Mutations in a nanobody directed at a ribonuclease P protein

The starting design is a nanobody (VHH) that sets all three of its CDR loops against the protein component of ribonuclease P from Negativicutes. All structures and outcomes described here are computed, and none has been measured.

Target: MVKRFALPKCSRLCQNKSFQAVYRAGKSYANKYLVLYVLPNRTAKRQIGFAAGKRLGCAVVRNRLKRLLRESYRLHQSNLINGVDLVLVARQPLTNAGLAQVNRAFLELCAKAKIMVEKS

Starting design: QVQLQESGGGLVQPGGSLRLSCAASGFTFSDYEMSWVRQAPGEGREWVSSITRHDGFTYYADSVKGRFTIARDNVKNTLYLLMDSLKSDDTAVYYCARLTFAMDPDSWGQGTQVTVSS

The predicted pose of the binder on its target:
């Protein structure tokens, strides 16, 4: 139970795997709230990084935004395919959003990127 | 060195149109998301529009959606903003910005003035 709701270090992009590789080589999908970068990898794993740029506010604001992104991913991660590295980036309108808005925006991008597990 | 040069601003009547251009040099233009940002007198900078790097999706602030169109030409290394149905609230200095992959502006142009007066 506890491990399934945690986001352990090995499920996040490690410092040995650069956000830069995903940014540079990955495909981006965006909406009003978020940008999702997706790079296929050569493994059966999935890793994700979270980013909130400096223009969005001070460290407290940016950390709140990253927590919202992490929580949204944590709640939906079982619905995503493996074999991809992801970076999820906050956009300005997210500064005024709650978790429900983040969830809808995140799932919209996952559907656009075709990384949702097939259910129906 | 990164250089961004805006042009195409001017004085226009309400309801009029302008096309802004931003010439880019000193970097691989096609690798970056680009944005237009504006600053009205006495106000902070307001994001106007962005265009993504490789699939060309476009995004707009609610205040300009349906009236403004962002475009890019990766052969000419030029970013455009086509502004239609201009209103007095659109009066501002318009800046071209290059975004980092984390969506922070890291380079700006000098800006071009757009004035909408009745």
């Amino acid at each position: 139970m506890v491990k399934r709701f945690a986001l352990p270090k090995c499920s996040r992009l490690c410092q040995n795997k650069s956000f830069q590789a995903v940014y540079r080589a990955g495909k981006s999908y965006a909406n009003k709230y978020l940008v999702l970068y997706v790079l296929p990898n050569r493994t059966a794993k999935r890793q994700i990084g979270f980013a909130a740029g400096k223009r969005l506010g001070c460290a407290v604001v940016r950390n709140r935004l990253k927590r919202l992104l992490r929580e949204s991913y944590r709640l939906h991660q079982s619905n995503l395919i493996n074999g991809v590295d992801l970076v999820l980036v906050a956009r300005q309108p997210l500064t005024n959003a709650g978790l429900a808005q983040v969830n809808r925006a995140f799932l919209e991008l996952c559907a656009k990127a075709k990384i949702m597990v097939e259910k129906s | 060195q990164v250089q961004l040069q805006e042009s195409g601003g001017g004085l226009v009547q309400p309801g009029g149109s302008l096309r802004l251009s931003c010439a880019a040099s000193g970097f691989t233009f096609s690798d970056y998301e680009m944005s237009w940002v504006r600053q009205a007198p006495g106000e902070g900078r307001e994001w106007v529009s962005s265009i993504t790097r490789h699939d060309g999706f476009t995004y707009y602030a609610d205040s300009v959606k349906g009236r403004f169109t962002i475009a890019r030409d990766n052969v000419k290394n030029t970013l455009y903003l086509l502004m239609d149905s201009l209103k007095s609230d659109d009066t501002a200095v318009y800046y071209c910005a290059r975004l980092t992959f984390a969506m922070d502006p890291d380079s700006w142009g000098q800006g071009t003035q757009v004035t909408v007066s009745s």

Residues are numbered sequentially along each chain, without an antibody numbering scheme. In CDR1, E33 forms a salt bridge with target R91. In CDR2, R53 hydrogen-bonds to the target backbone at Y23 and G26 and rests against R24, while Y59 lies on target N31. In CDR3, F101 meets the target helix at Y23 and makes a backbone hydrogen bond to strand residue Y37. Binder M103 covers target V35 and V89, and binder D104 and P105 sit along the target stretch from G53 to R55. Each variant is built on the running best, initially this design, and compared with it.

D55→S, in CDR2, is computed to be unfavorable. The aspartate has no consistent target partner, yet with the smaller, neutral serine the nanobody cannot be placed reliably. The contacts do not explain the loss.

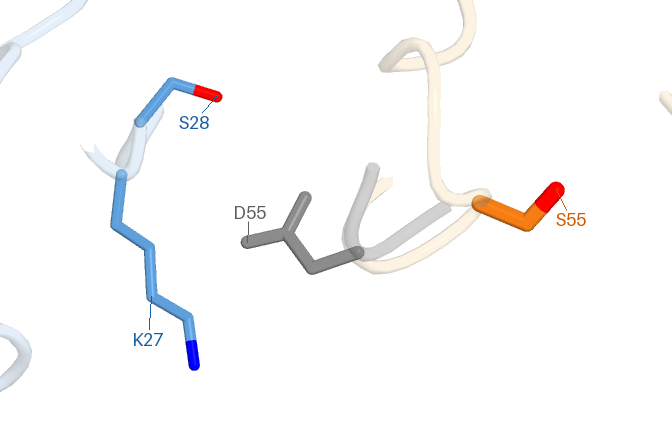
D55→S laid onto the earlier design's pose, with the old side chain in gray, the new one in orange and target K27 and S28 in blue. Throughout, dashed lines are the polar contacts of just the one model drawn; the text counts only contacts that most of the models share.

E33→Q, in CDR1, leaves predicted binding about the same. Removing the charge costs the salt bridge with target R91, but the glutamine lies against target Y23 and forms hydrogen bonds with it and Y37. Binder F101 also reaches target F19 and A51. These gains may offset the lost ion pair, and the glutamate stays.

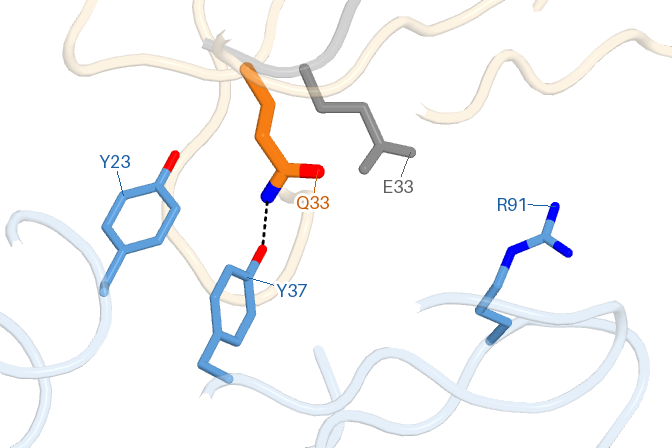
E33→Q with target Y23, Y37 and R91.

D55→G, in CDR2, gives a poorer predicted binder. A side chain with no stable contact is removed, and the pose becomes uncertain, as it does with serine. Any role for the aspartate in the starting design seems to be indirect.

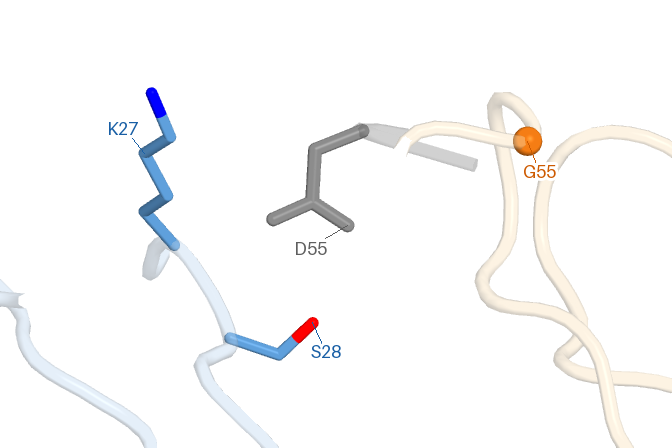
D55→G laid onto the earlier design's pose, with target K27 and S28.

M103→G, in CDR3, is predicted to be harmless but brings no gain. Methionine covers the hydrophobic target residues V35 and V89 and bonds through its backbone to R55, whereas glycine only grazes R55 and R91. Elsewhere, binder W47 meets target R55, and binder H54 and D55 hydrogen-bond to target S28 and A30, respectively, which may compensate. The mutation is not kept.

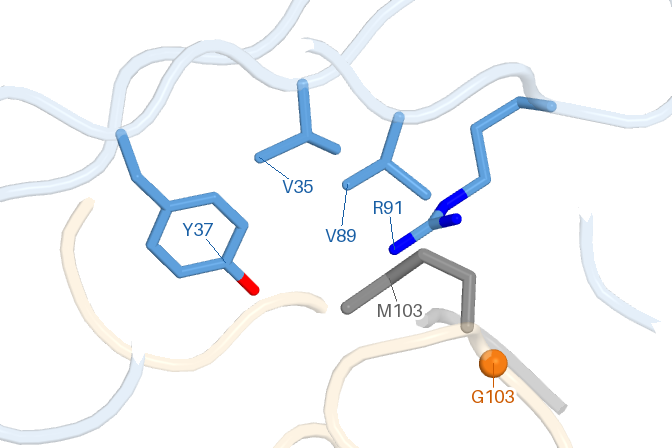
M103→G with target V35, Y37, V89 and R91.

With D31→I, in CDR1, the modelled interaction gets stronger. Aspartate makes no lasting contact, while isoleucine lightly brushes target R24, and binder R53 now leans on target Y37. A nonpolar side chain may suit the aliphatic stem of the target arginine, though so light a contact is a partial explanation at most. This variant becomes the running best.

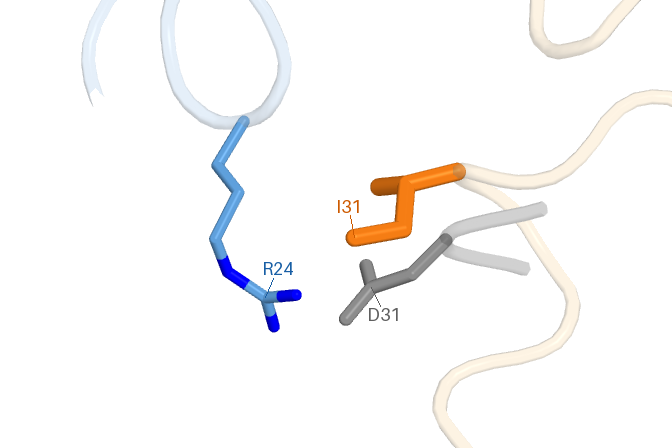
D31→I with target R24.

R53→K, in CDR2, is predicted to be very harmful. Lysine keeps the positive charge, the hydrogen bonds to the target backbone at Y23 and G26 and the contact with Y37, and it adds a bond to the R24 backbone. Other binder residues pick up contacts with target Y23 and F19, but F101 loses both its contact with target R24 and its backbone bond to Y37. The cost may therefore lie in a disturbed CDR3, and arginine is retained.

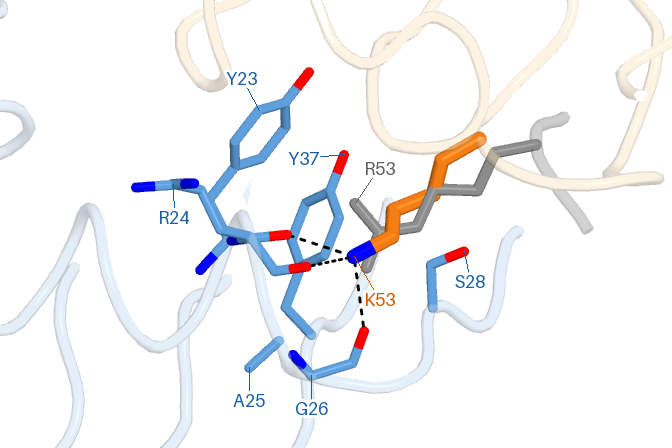
R53→K with target Y23, R24, A25, G26, S28 and Y37.

F57→N, also in CDR2, is computed to be neutral. In the running best the ring lies over target A30 and N31, and the smaller, polar asparagine only skims A30. Binder R53 gains a hydrogen bond to target S28. The ring appears dispensable, but the running best is unchanged.

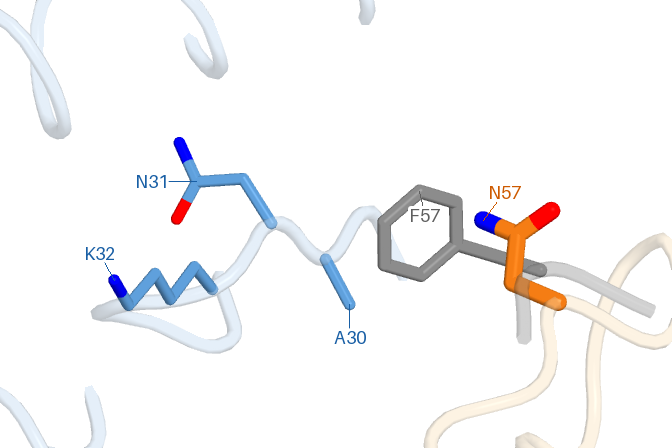
F57→N with target A30, N31 and K32.

Predicted binding is much weaker with F101→Y, in CDR3. Phenylalanine sits against target Y23 and R24, with its backbone bonded to Y37, and the tyrosine variant finds no dependable pose. The only addition is a hydroxyl, which suggests that the site poorly tolerates extra length or polarity at the ring tip.

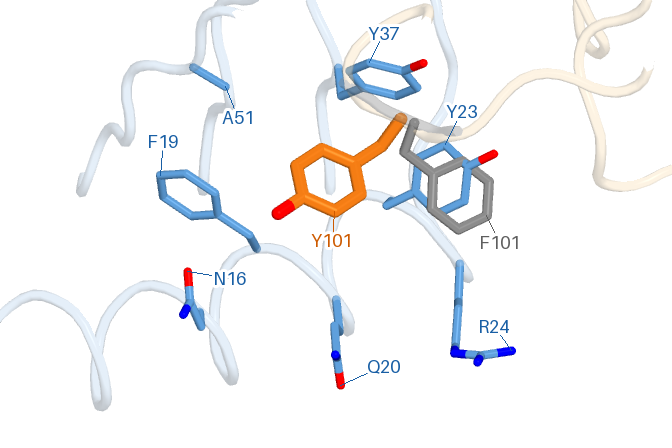
F101→Y with target N16, F19, Q20, Y23, R24, Y37 and A51.

F101→S is computed to be strongly unfavorable. A small polar side chain replaces the ring that covers target Y23 and R24, and the nanobody's placement is again uncertain. Together with the tyrosine result, this points to a need for a large, nonpolar side chain, and phenylalanine stays.

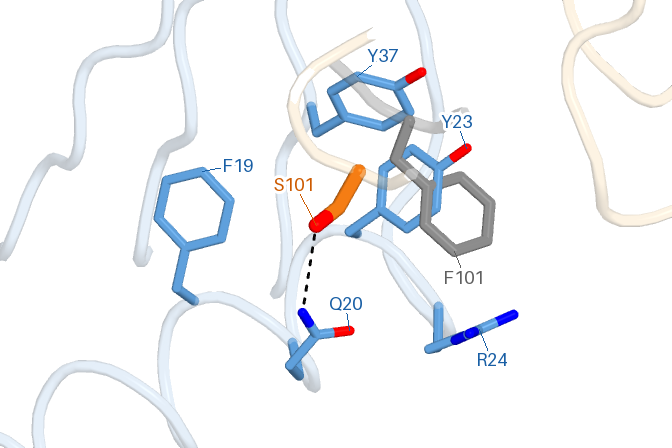
F101→S with target F19, Q20, Y23, R24 and Y37.

Y59→M, in CDR2, yields a better predicted binder. In the running best, tyrosine lies against target R91 and hydrogen-bonds to it. Methionine keeps the packing without the bond, and binder D55 gains a hydrogen bond to the backbone of target A30. The slimmer, flexible side chain may let CDR2 settle against the target strand. The mutation is carried forward with D31→I.

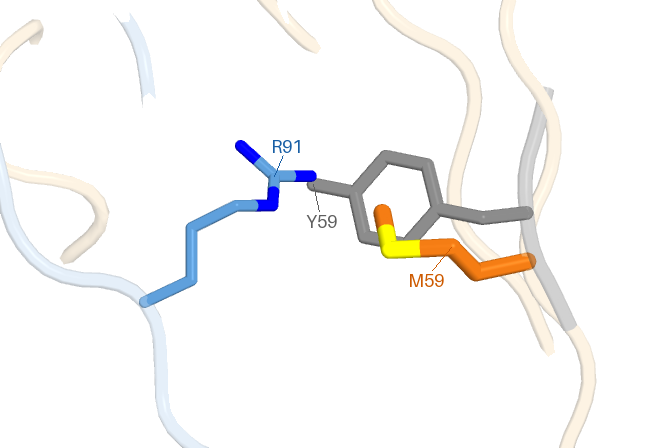
Y59→M with target R91.

D104→E, in CDR3, makes little difference to the modelled interaction. Both acids fit against target G53 and K54 and hydrogen-bond to the K54 backbone, but the longer glutamate misses the bond to the R55 backbone. That bond seems expendable when the rest is preserved. Aspartate remains in the running best.

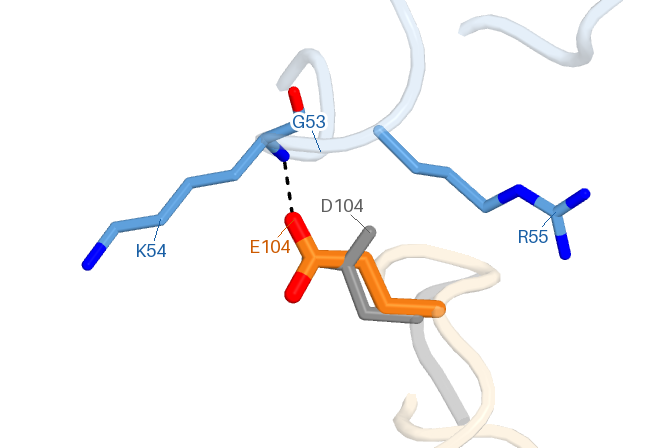
D104→E with target G53, K54 and R55.

D104→Y is predicted to be harmful. Tyrosine rests on target G53 and R55 but makes neither of the aspartate's bonds to the backbone of K54 and R55. Since glutamate is tolerated, this basic stretch probably favors a carboxylate that can accept hydrogen bonds from its main chain.

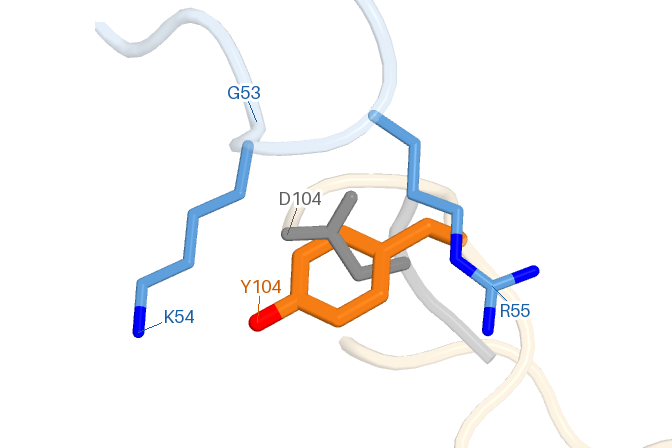
D104→Y with target G53, K54 and R55.

With Y32→E, in CDR1, the modelled interaction gets much weaker. Tyrosine hydrogen-bonds to target R24, and although glutamate could in principle pair with an arginine, the variant has no reliable pose. The ring's reach, or its support of the loop, may matter more than a complementary charge.

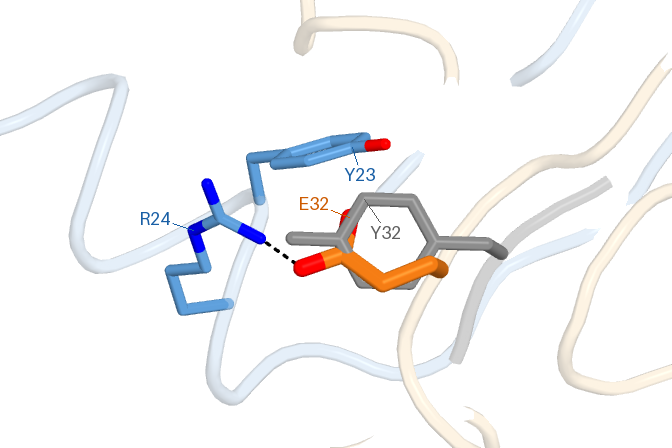
Y32→E with target Y23 and R24.

E33→Y, at the next position, produces a far poorer predicted binder. The acid that pairs with target R91 is gone, and the complex is no longer modelled with confidence. Neutral glutamine is tolerated in the starting design, so the bulk of the ring is a likelier cause than the lost charge alone. Binder Y32 and E33 both stay.

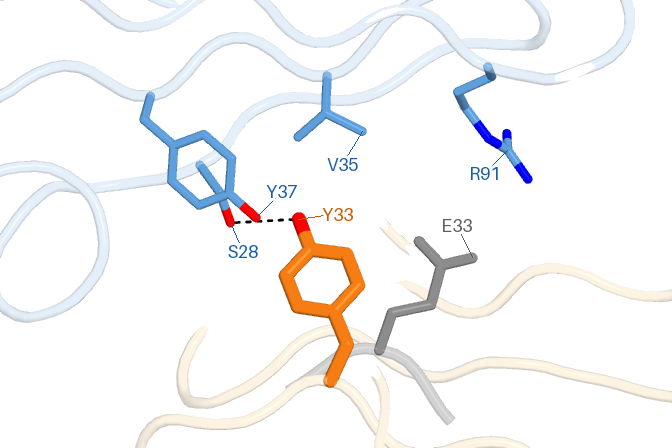
E33→Y with target S28, V35, Y37 and R91.

T52→S, in CDR2, is computed to be favorable. Threonine has only glancing contact with target A30 and R91, and serine only with A30, while binder M59 eases away from R91. Dropping a methyl group may give the loop room to adjust, but the contacts offer no clear reason for the gain. The mutation joins D31→I and Y59→M in the running best.

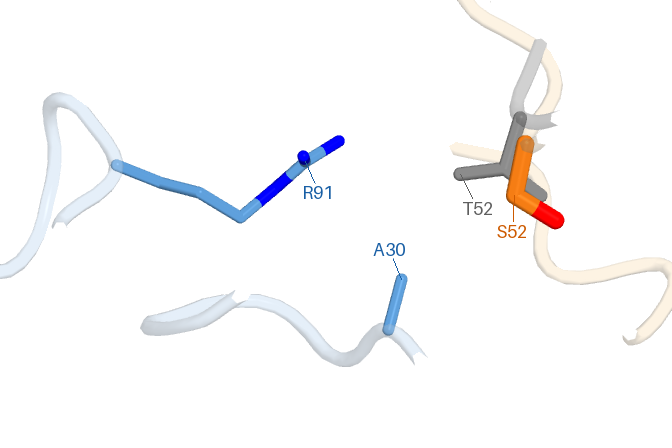
T52→S with target A30 and R91.

Predicted binding is essentially unchanged by R53→N, in CDR2. Arginine here bonds to target S28 and the backbone of Y23 and G26, and lies against S28 and Y37. Asparagine keeps only the S28 bond, while binder H54 gains contact with target S28 and Y29. With asparagine tolerated and lysine costly, positive charge does not seem to be what this position requires. The mutation is not adopted.

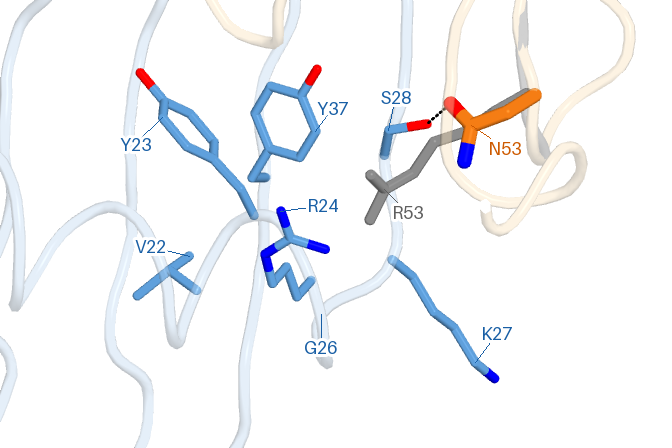
R53→N with target V22, Y23, R24, G26, K27, S28 and Y37.

F101→Y, now made in CDR3 of the updated running best, is again predicted to be very harmful. This time a pose is resolved, in which the residue keeps its contacts with target Y23 and Y37 but trades R24 for F19. Binder I31 and Y32 gain contacts with target Y23, and M59 with target P93. However, Y32 loses its hydrogen bond to target R24, and binder D55 leaves target Y29. The hydroxyl appears to shift the seating of all three loops, and phenylalanine is kept.

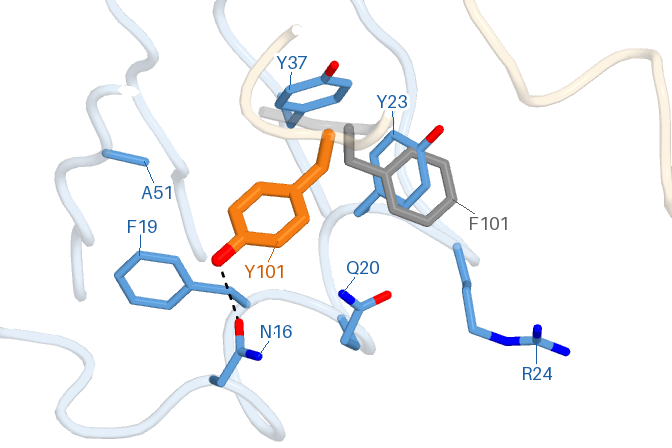
F101→Y with target N16, F19, Q20, Y23, R24, Y37 and A51.

D55→G, repeated in CDR2 of the current running best, is computed to be neutral. The aspartate now touches target Y29, bonds to the A30 backbone and forms a salt bridge with K112. Glycine loses all of this, and binder H54 and F101 lose their packing against target K27 and Y37, respectively. The contacts do not explain why this is tolerated, but the contrast with the starting design shows that a mutation's effect depends on its background. Aspartate stays.

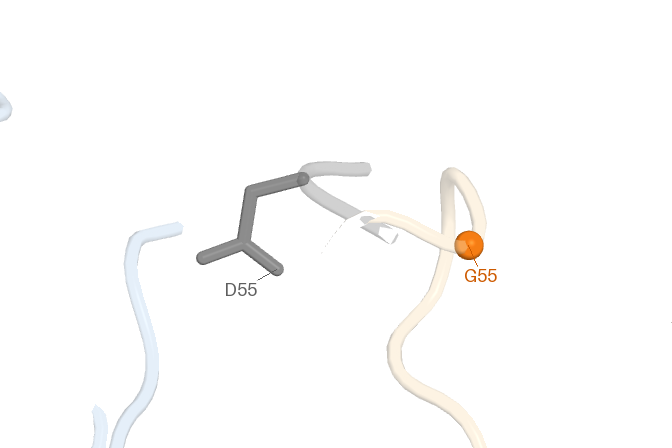
D55→G with the old binder laid onto the new pose and no target residue near enough to draw.

M59→Q, in CDR2, leaves the modelled interaction about as strong as before. Both side chains only skirt target K32 and R91. They are similar in length and flexibility, and polarity seems to matter little at such a loose contact. Methionine is retained.

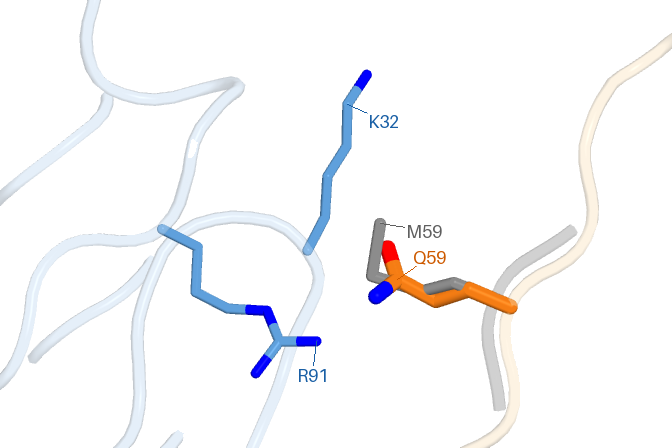
M59→Q with target K32 and R91.

The best design overall carries D31→I, T52→S and Y59→M. It is a far better predicted binder than the starting design, and its interface is modelled with confidence.

Final design: QVQLQESGGGLVQPGGSLRLSCAASGFTFSIYEMSWVRQAPGEGREWVSSISRHDGFTMYADSVKGRFTIARDNVKNTLYLLMDSLKSDDTAVYYCARLTFAMDPDSWGQGTQVTVSS

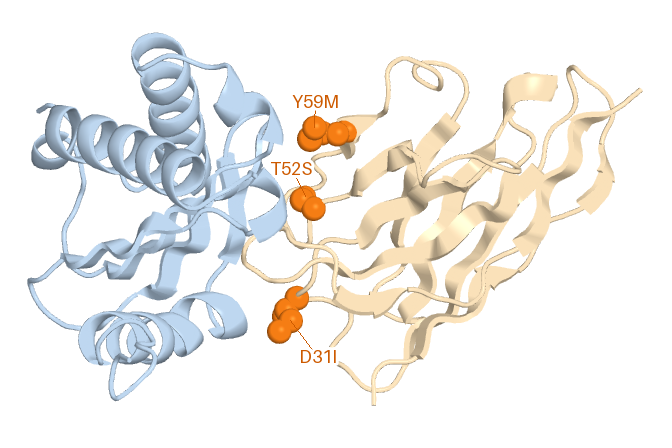
The whole final complex, with the target in pale blue, the binder in pale orange and the side chains that differ from the start as orange spheres.

The predictions favor a binder that holds the target helix at Y23 and R24 with two aromatic residues, a phenylalanine at binder position 101 and a hydrogen-bonding tyrosine at 32. They also favor an acid at 104 to meet the target backbone around K54, and glutamate at 33 to pair with target R91, although glutamine does about as well in the starting design. The gains come from lightly engaged positions around this core: isoleucine at 31, the small serine at 52 and a flexible methionine or glutamine at 59.

Binder R53, H54, D55 and F57 line the target from Y23 to K32, and M103 covers target V35, but extensive contact does not make a residue essential. Asparagine at 53 or 57 and glycine at 103 are each tolerated singly, whereas glycine at 55 is tolerated only in the improved design, so aspartate is the safer choice there. The predictions argue most strongly against tyrosine or serine at 101, glutamate at 32, tyrosine at 33 and lysine at 53, and also against tyrosine at 104.